User: The target is a lipoprotein from Pseudomonadota.

Target sequence: MKTFAFLAIVVGTSLASCTSGQTKGPIYSGEYFYNFENAIFTPDDKEEDWCLSGLSMQKAELPAKDASGPWGTSHVLVRGKLGPRGSFGGLGRCKHVLAVTEIIEITNMRGQGE

Starting nanobody sequence: QVQLQESGGGLVQAGGSLRLSCAASGSLSDFDKVGWYRQAPGKQRELVAVIYNGKIIYADSVKGRFTISRDNAKNTVYLQMDSLRPEDTAVYYCNARDKEFPSLFYWGQGTQVTVSS

Backbone model:
Amino acid sequence: MKTFAFLAIVVGTSLASCTSGQTKGPIYSGEYFYNFENAIFTPDDKEEDWCLSGLSMQKAELPAKDASGPWGTSHVLVRGKLGPRGSFGGLGRCKHVLAVTEIIEITNMRGQGE
Amino acid sequence: QVQLQESGGGLVQAGGSLRLSCAASGSLSDFDKVGWYRQAPGKQRELVAVIYNGKIIYADSVKGRFTISRDNAKNTVYLQMDSLRPEDTAVYYCNARDKEFPSLFYWGQGTQVTVSS
């Protein structure tokens, strides 16, 4: 069960002074999966996949160890703008495109066989 | 929309050489990953070589024999294939990932390489 203190996160708006009036979008947490033909975000609170645009995700990716190429998973906290629901990516896998503007946190980086 | 087109495949004797080209219809600077994959009959597609974040990674089976390179002025990625062996026989594919759209990948149609004994 999620324990996100939704109301406490409103505090983020009070930090506008910290970024000198910088406008910040919503924050999303989820699992990031990548390989040679996929880059997929699965939000923690949903059983659906989102495609990613807007920002390179290389910082959330491990260097390749061998010829299987760079692939793996990480858990990410990102800021972005969620596009309208639809059918995106190969075979309509993605239900939204999340336009990432900032990678806030990266944890649990794992590669093939880990 | 970007298109990738491979060329340079063909029939070659073992020990010979081929150079594959992958021409992009847009700028190579738009990609953060470009590379070559291959698929032999009855086998899964496998990485041959990739340029990723300024680094080059080769499959162990081709190290020392194959060289990937890029020519940004011609928007072309190359695969120089030397000391070819029959087991290098496959369809070779060019692939690239968009830098600012991580979920957007481009694939060429492939070029056949056949290495005879």

Advisor: All structures and outcomes here are computed predictions, not measurements.

User: In the binder's CDR2, N53 grazes target Q58 and K55 makes no lasting contact. Is N53Q with K55G beneficial?

Advisor: Yes, it is predicted to be beneficial, and this variant becomes the parent sequence. Q53 hydrogen-bonds to the backbone of target Q58 and rests against Q58 and P63, while G55 brushes target A64. Either mutation could be responsible.

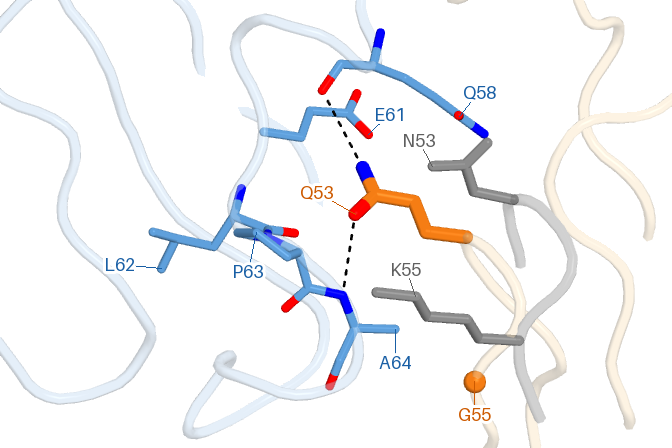
N53Q and K55G near target Q58, P63 and A64, with old side chains gray, new ones orange and target residues blue. Only one of the repeated predictions is pictured each time, with dashes for its possible hydrogen bonds; some don't hold up in repeat predictions, and the text doesn't count them.

User: Binder D32 hydrogen-bonds to target Q58, and N95 skims target F36. Claim: D32G with N95D binds better than the parent sequence. Agree?

Advisor: Disagree; predicted binding is far worse, with no reliable placement. Losing aspartate's hydrogen bonding at 32 or adding charge near an aromatic ring could contribute.

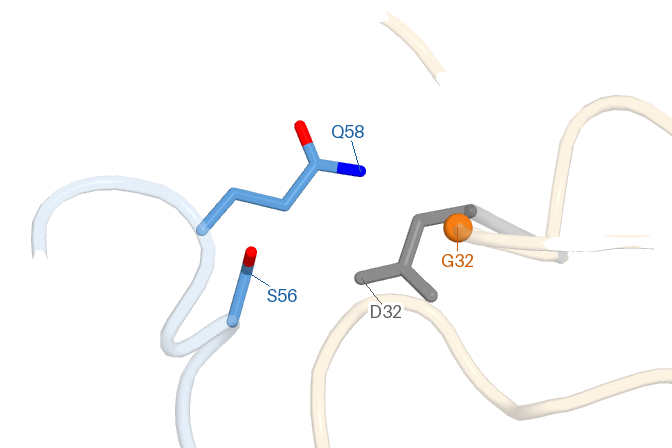
D32G, overlaid on the parent's pose, near target S56 and Q58.

User: Binder Q53 contacts target Q58 and P63. Does Q53V make the binder stick better?

Advisor: No, modelled binding is worse. Valine still touches target Q58 but loses the bond to its backbone. A branched, nonpolar side chain may suit this spot poorly.

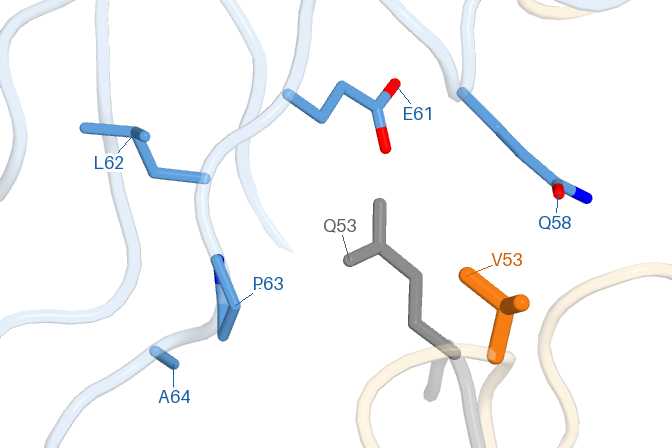
Q53V beside target Q58 and P63.

User: Binder Y52 hydrogen-bonds to target E61 and touches A64. Does Y52W impair binding?

Advisor: No, it improves predicted binding and joins the parent sequence. Tryptophan keeps those contacts and also lies against target Y34, L62, A67 and P70. Its larger ring probably covers this mostly nonpolar patch better while still donating a hydrogen bond.

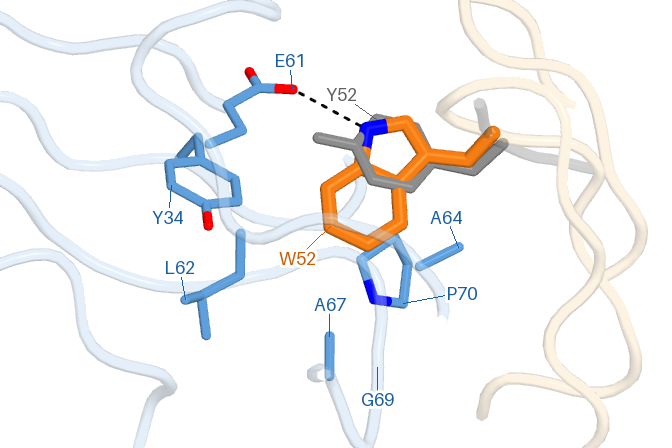
Y52W among target Y34, E61, L62 and P70.

User: Binder V50 rests on target P70, and N95 grazes target F36. Can V50P with N95D be considered beneficial?

Advisor: No, it is predicted to be detrimental. P50 meets target F36 instead, D95 remains peripheral, and binder W52 loses its bond to target E61. Proline may distort the strand supporting W52, though the added charge could also matter.

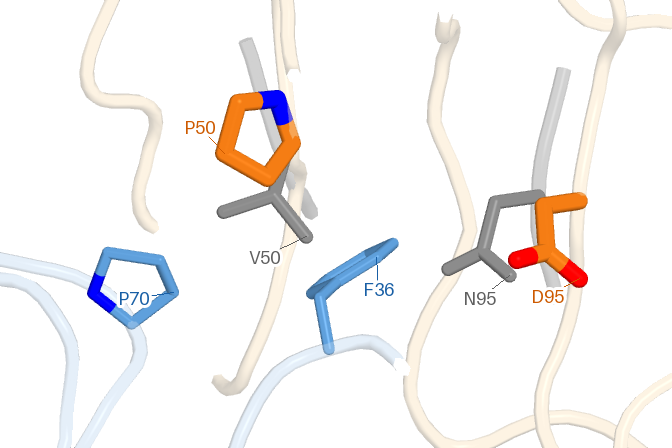
V50P and N95D near target F36 and P70.

User: Binder Q53 bonds to the target backbone at Q58, E61 and L62, while P102 in CDR3 nestles against target L52, S53, L55 and M57. Claim: Q53G with P102V binds better. Agree?

Advisor: Disagree; computed binding is far worse. G53 loses those bonds, although V102 contacts target A39, L52 and M57. Both mutations may loosen their loops.

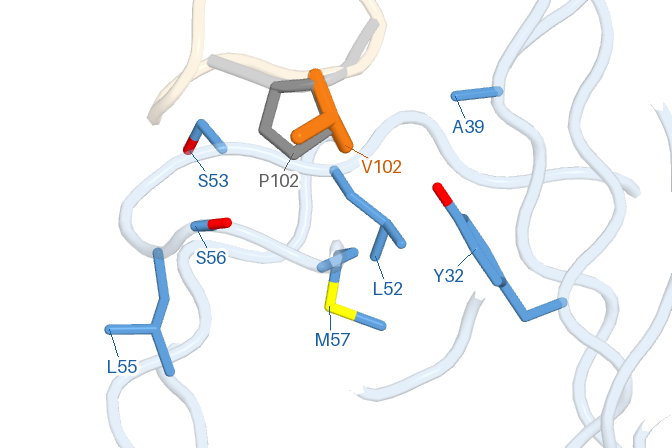
P102V near target A39, L52 and M57.

User: Binder P102 sits on that same patch, and F105 covers target F36, E37 and N38. Does P102W with F105V improve binding?

Advisor: No, predicted binding is much worse, and no dependable pose emerges. Tryptophan may crowd its site, while valine may be too small to replace the phenyl ring.

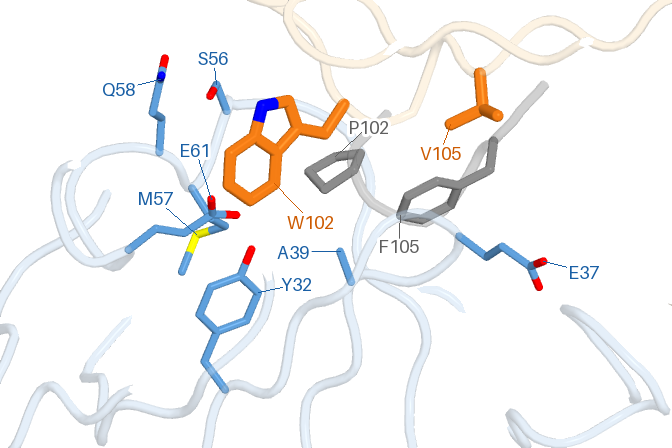
P102W and F105V near target E37, A39 and M57.

User: Binder Q53 bonds to the target backbone around E61, and E100 pairs backbones with target G54. Does Q53A with E100D impair binding?

Advisor: No, predicted binding is about equal, and the parent sequence stays. D100 keeps the backbone bond, which needs no particular side chain. A53 loses glutamine's bonds, but a new backbone bond from binder G54 to target A64 may compensate.

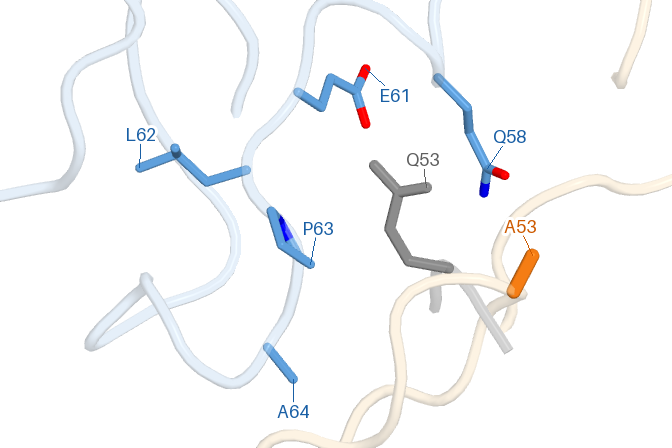
Q53A near target Q58, E61 and L62.

User: Binder P102 touches target L52, S53, L55 and M57. Is P102L alone beneficial?

Advisor: No, it is modelled as detrimental. Leucine pairs backbones with target L52 and touches S56 and M57, but gives up S53 and L55. Proline's compact ring probably fits better and steadies CDR3.

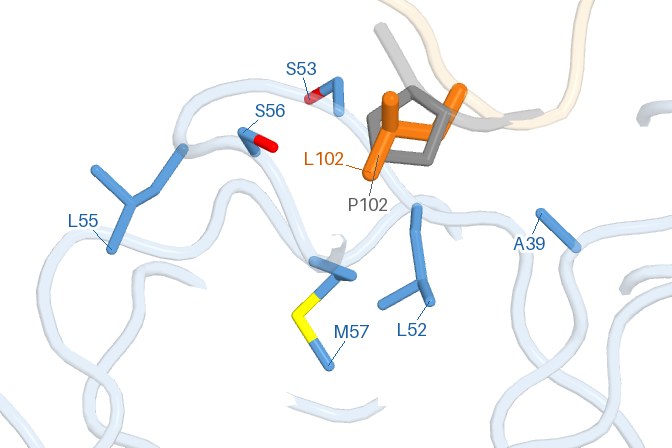
P102L beside target L52, S56 and M57.

User: Binder Q53 bonds to the backbone of target Q58, E61 and L62, while binder I56 has no stable contact. Claim: Q53N with I56T binds better. Agree?

Advisor: Agree, it is predicted to bind better, and both mutations enter the parent sequence. N53 keeps those bonds, touches target P63 and pairs backbones with target A64, which T56 brushes. The shorter amide may draw the loops together, but neither mutation is tested alone.

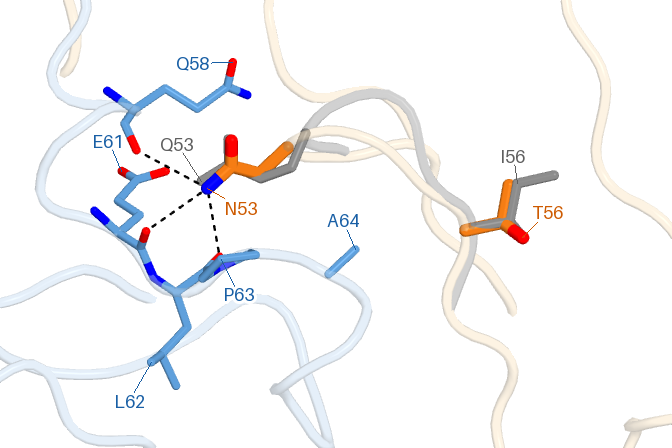
Q53N and I56T near target Q58, P63 and A64.

User: Binder V50 contacts target P70, and binder G54 skims target A64. Does V50D with G54W make it stick better?

Advisor: No, expected binding is far worse. W54 reaches target P63, but D50 hardly meets target P70, and binder L47 loses target W71. Charge at a nonpolar contact or bulk in the turn could explain it.

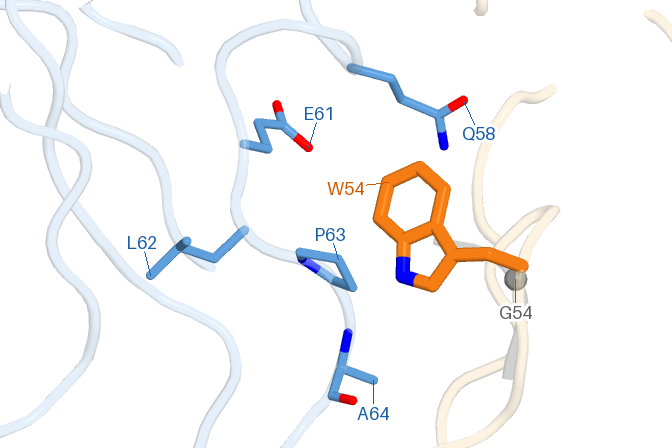
G54W near target P63 and A64.

User: Binder N53 bonds to the target backbone at Q58, E61, L62 and A64, and K99 pairs backbones with target S56. Does N53D with K99T impair binding?

Advisor: Yes, predicted binding is severely impaired, and both positions lose those bonds. Aspartate's side chain cannot donate hydrogen bonds and may be repelled by target E61, though K99T could contribute too.

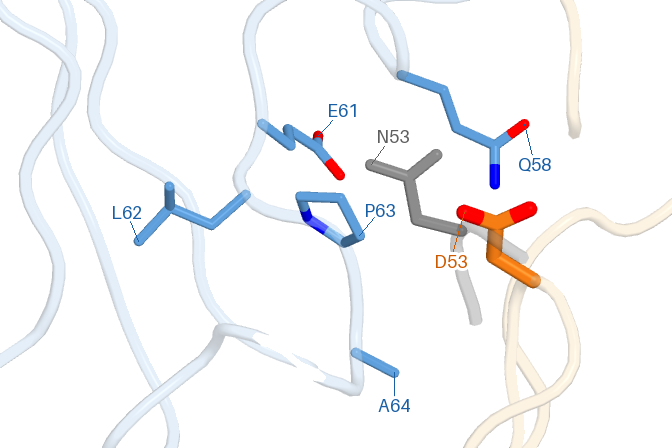
N53D near target Q58, E61 and L62.

User: Binder R97 in CDR3 forms a salt bridge with target E61. Is R97K beneficial?

Advisor: No, it is predicted to be strongly detrimental, leaving no trustworthy pose. Lysine keeps the charge, so arginine's reach and broad hydrogen-bonding tip probably matter.

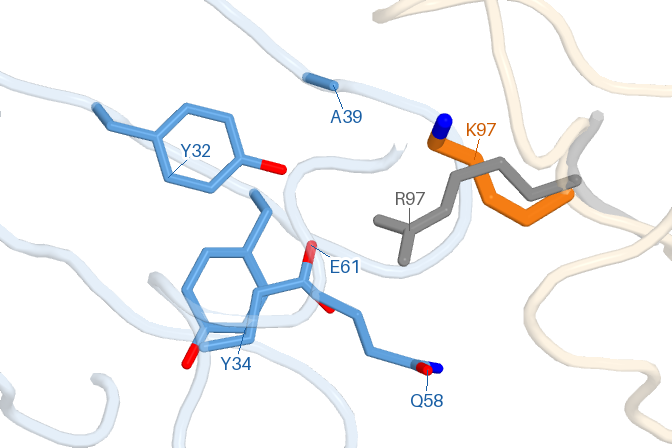
R97K, overlaid on the parent's pose, near target Y32, Y34 and E61.

User: Binder G55 grazes target A64, and P102 lies against target L52, S53 and L55 through M57. Claim: G55K with P102V binds better. Agree?

Advisor: Disagree; modelled binding is far worse. K55 only brushes target P63, while V102 gains target A39 but loses S53 and L55. Replacing glycine or proline may upset the loops' shapes.

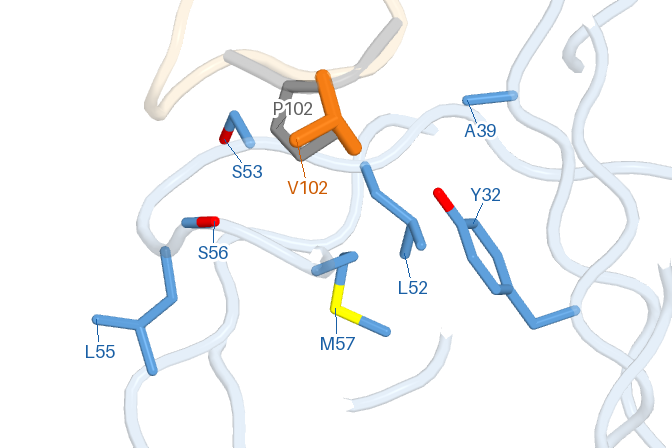
P102V among target A39, L52, S56 and M57.

User: With binder P102 on that same target patch, does P102W alone improve binding?

Advisor: No, predicted binding falls sharply, with no convincing placement. Tryptophan is probably too bulky here and lacks proline's backbone constraint.

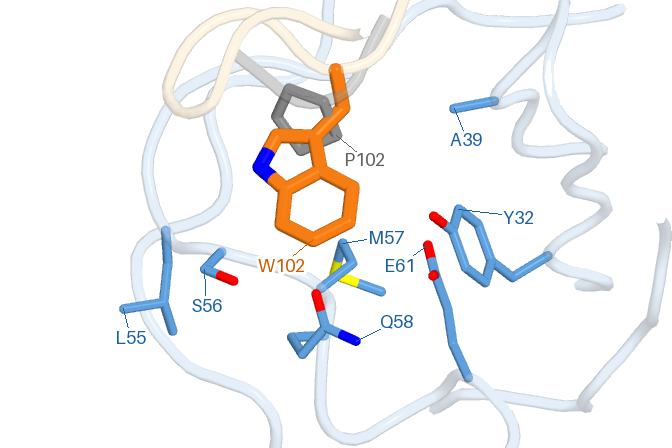
P102W near target L55, S56 and M57.

User: Binder V50 meets target P70, and P102 meets the target patch around L52 and M57. Does V50L with P102I impair binding?

Advisor: Yes, computed binding is greatly impaired, and the pose is too uncertain to assign contacts. Both replacements are nonpolar, suggesting that hydrophobicity cannot substitute for shape.

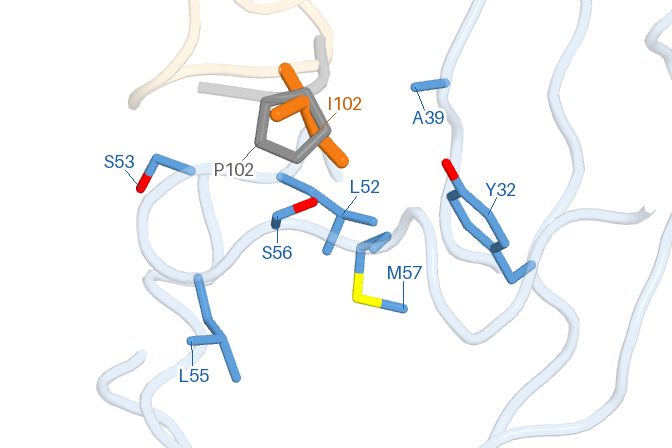
P102I near target L52, S53 and M57.

User: Binder T56 lightly touches target A64, and P102 occupies its usual patch. Is T56S with P102A beneficial?

Advisor: No, it is predicted to be highly detrimental, without a settled pose. Alanine is unlikely to crowd the site, so lost rigidity or packing is plausible, although T56S cannot be excluded.

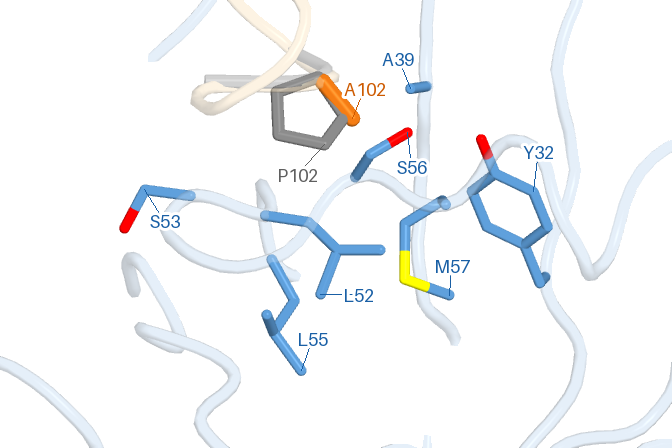
P102A beside target L52, L55 and M57.

User: Binder R97 pairs with target E61, and F105 covers target F36 through N38. Claim: R97W with F105L binds better. Agree?

Advisor: Disagree; predicted binding is far worse. The binder adopts another pose, with W97 bonding to target S29 and D44, and L105 touching that same D44. Losing the salt bridge, the phenyl ring or both probably undermines the earlier arrangement.

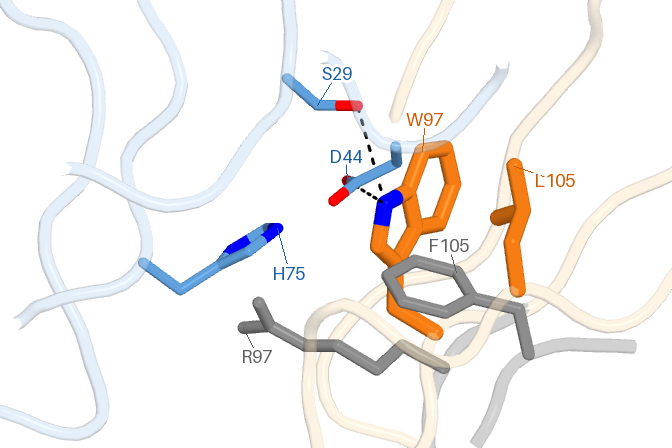
R97W and F105L near target S29, D44 and H75, with the parent binder overlaid on the variant's pose.

User: Binder N53 bonds along the target backbone between Q58 and A64, and F105 rests on target F36 through N38. Does N53T with F105Y make it stick better?

Advisor: No, modelled binding is much worse. Y105 keeps its packing and adds a bond to the backbone of target N35, but T53 bonds only to target Q58. Losing asparagine's network may be the cost, though tyrosine's effect is not isolated.

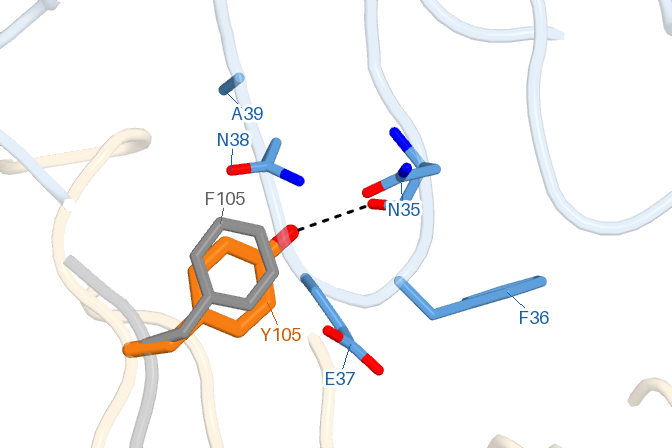
F105Y near target N35, F36, E37 and N38.

User: Which design is best overall, and what does this target want?

Advisor: The best carries Y52W, K55G and I56T, with position 53 back at asparagine, and is predicted to bind far better than the starting design, in a confidently modelled pose.

Final sequence: QVQLQESGGGLVQAGGSLRLSCAASGSLSDFDKVGWYRQAPGKQRELVAVIWNGGTIYADSVKGRFTISRDNAKNTVYLQMDSLRPEDTAVYYCNARDKEFPSLFYWGQGTQVTVSS

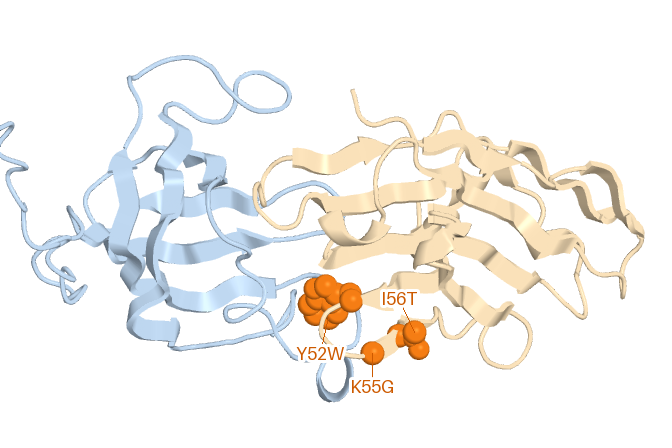
The final complex, with the target pale blue, the binder pale orange and side chains that differ from the start as orange spheres.

In CDR2, the predictions favor a large aromatic hydrogen-bond donor, W52, against target Y34, E61 and P70, and a short neutral amide, N53, along the target backbone between Q58 and A64. Small, nonpolar V50 rests on target P70. Binder G55 and T56 accompany gains, but their individual roles are unresolved.

In CDR3, they favor arginine at 97 for the salt bridge with target E61, and compact, rigid proline at 102 against the target patch around L52 and M57. The best design also keeps aromatic F105 on target F36 through N38 and, in CDR1, polar D32 bonded to target S56 and Q58. Binder K33, F101, S103 and W107 make further contacts but are untested.

The predictions argue against replacing P102 or R97, even with similar chemistry, and against valine at 53. Aspartate at 50, 53 or 95 and bulky residues at 54 or 55 also look unfavorable, though that evidence comes only from paired mutations.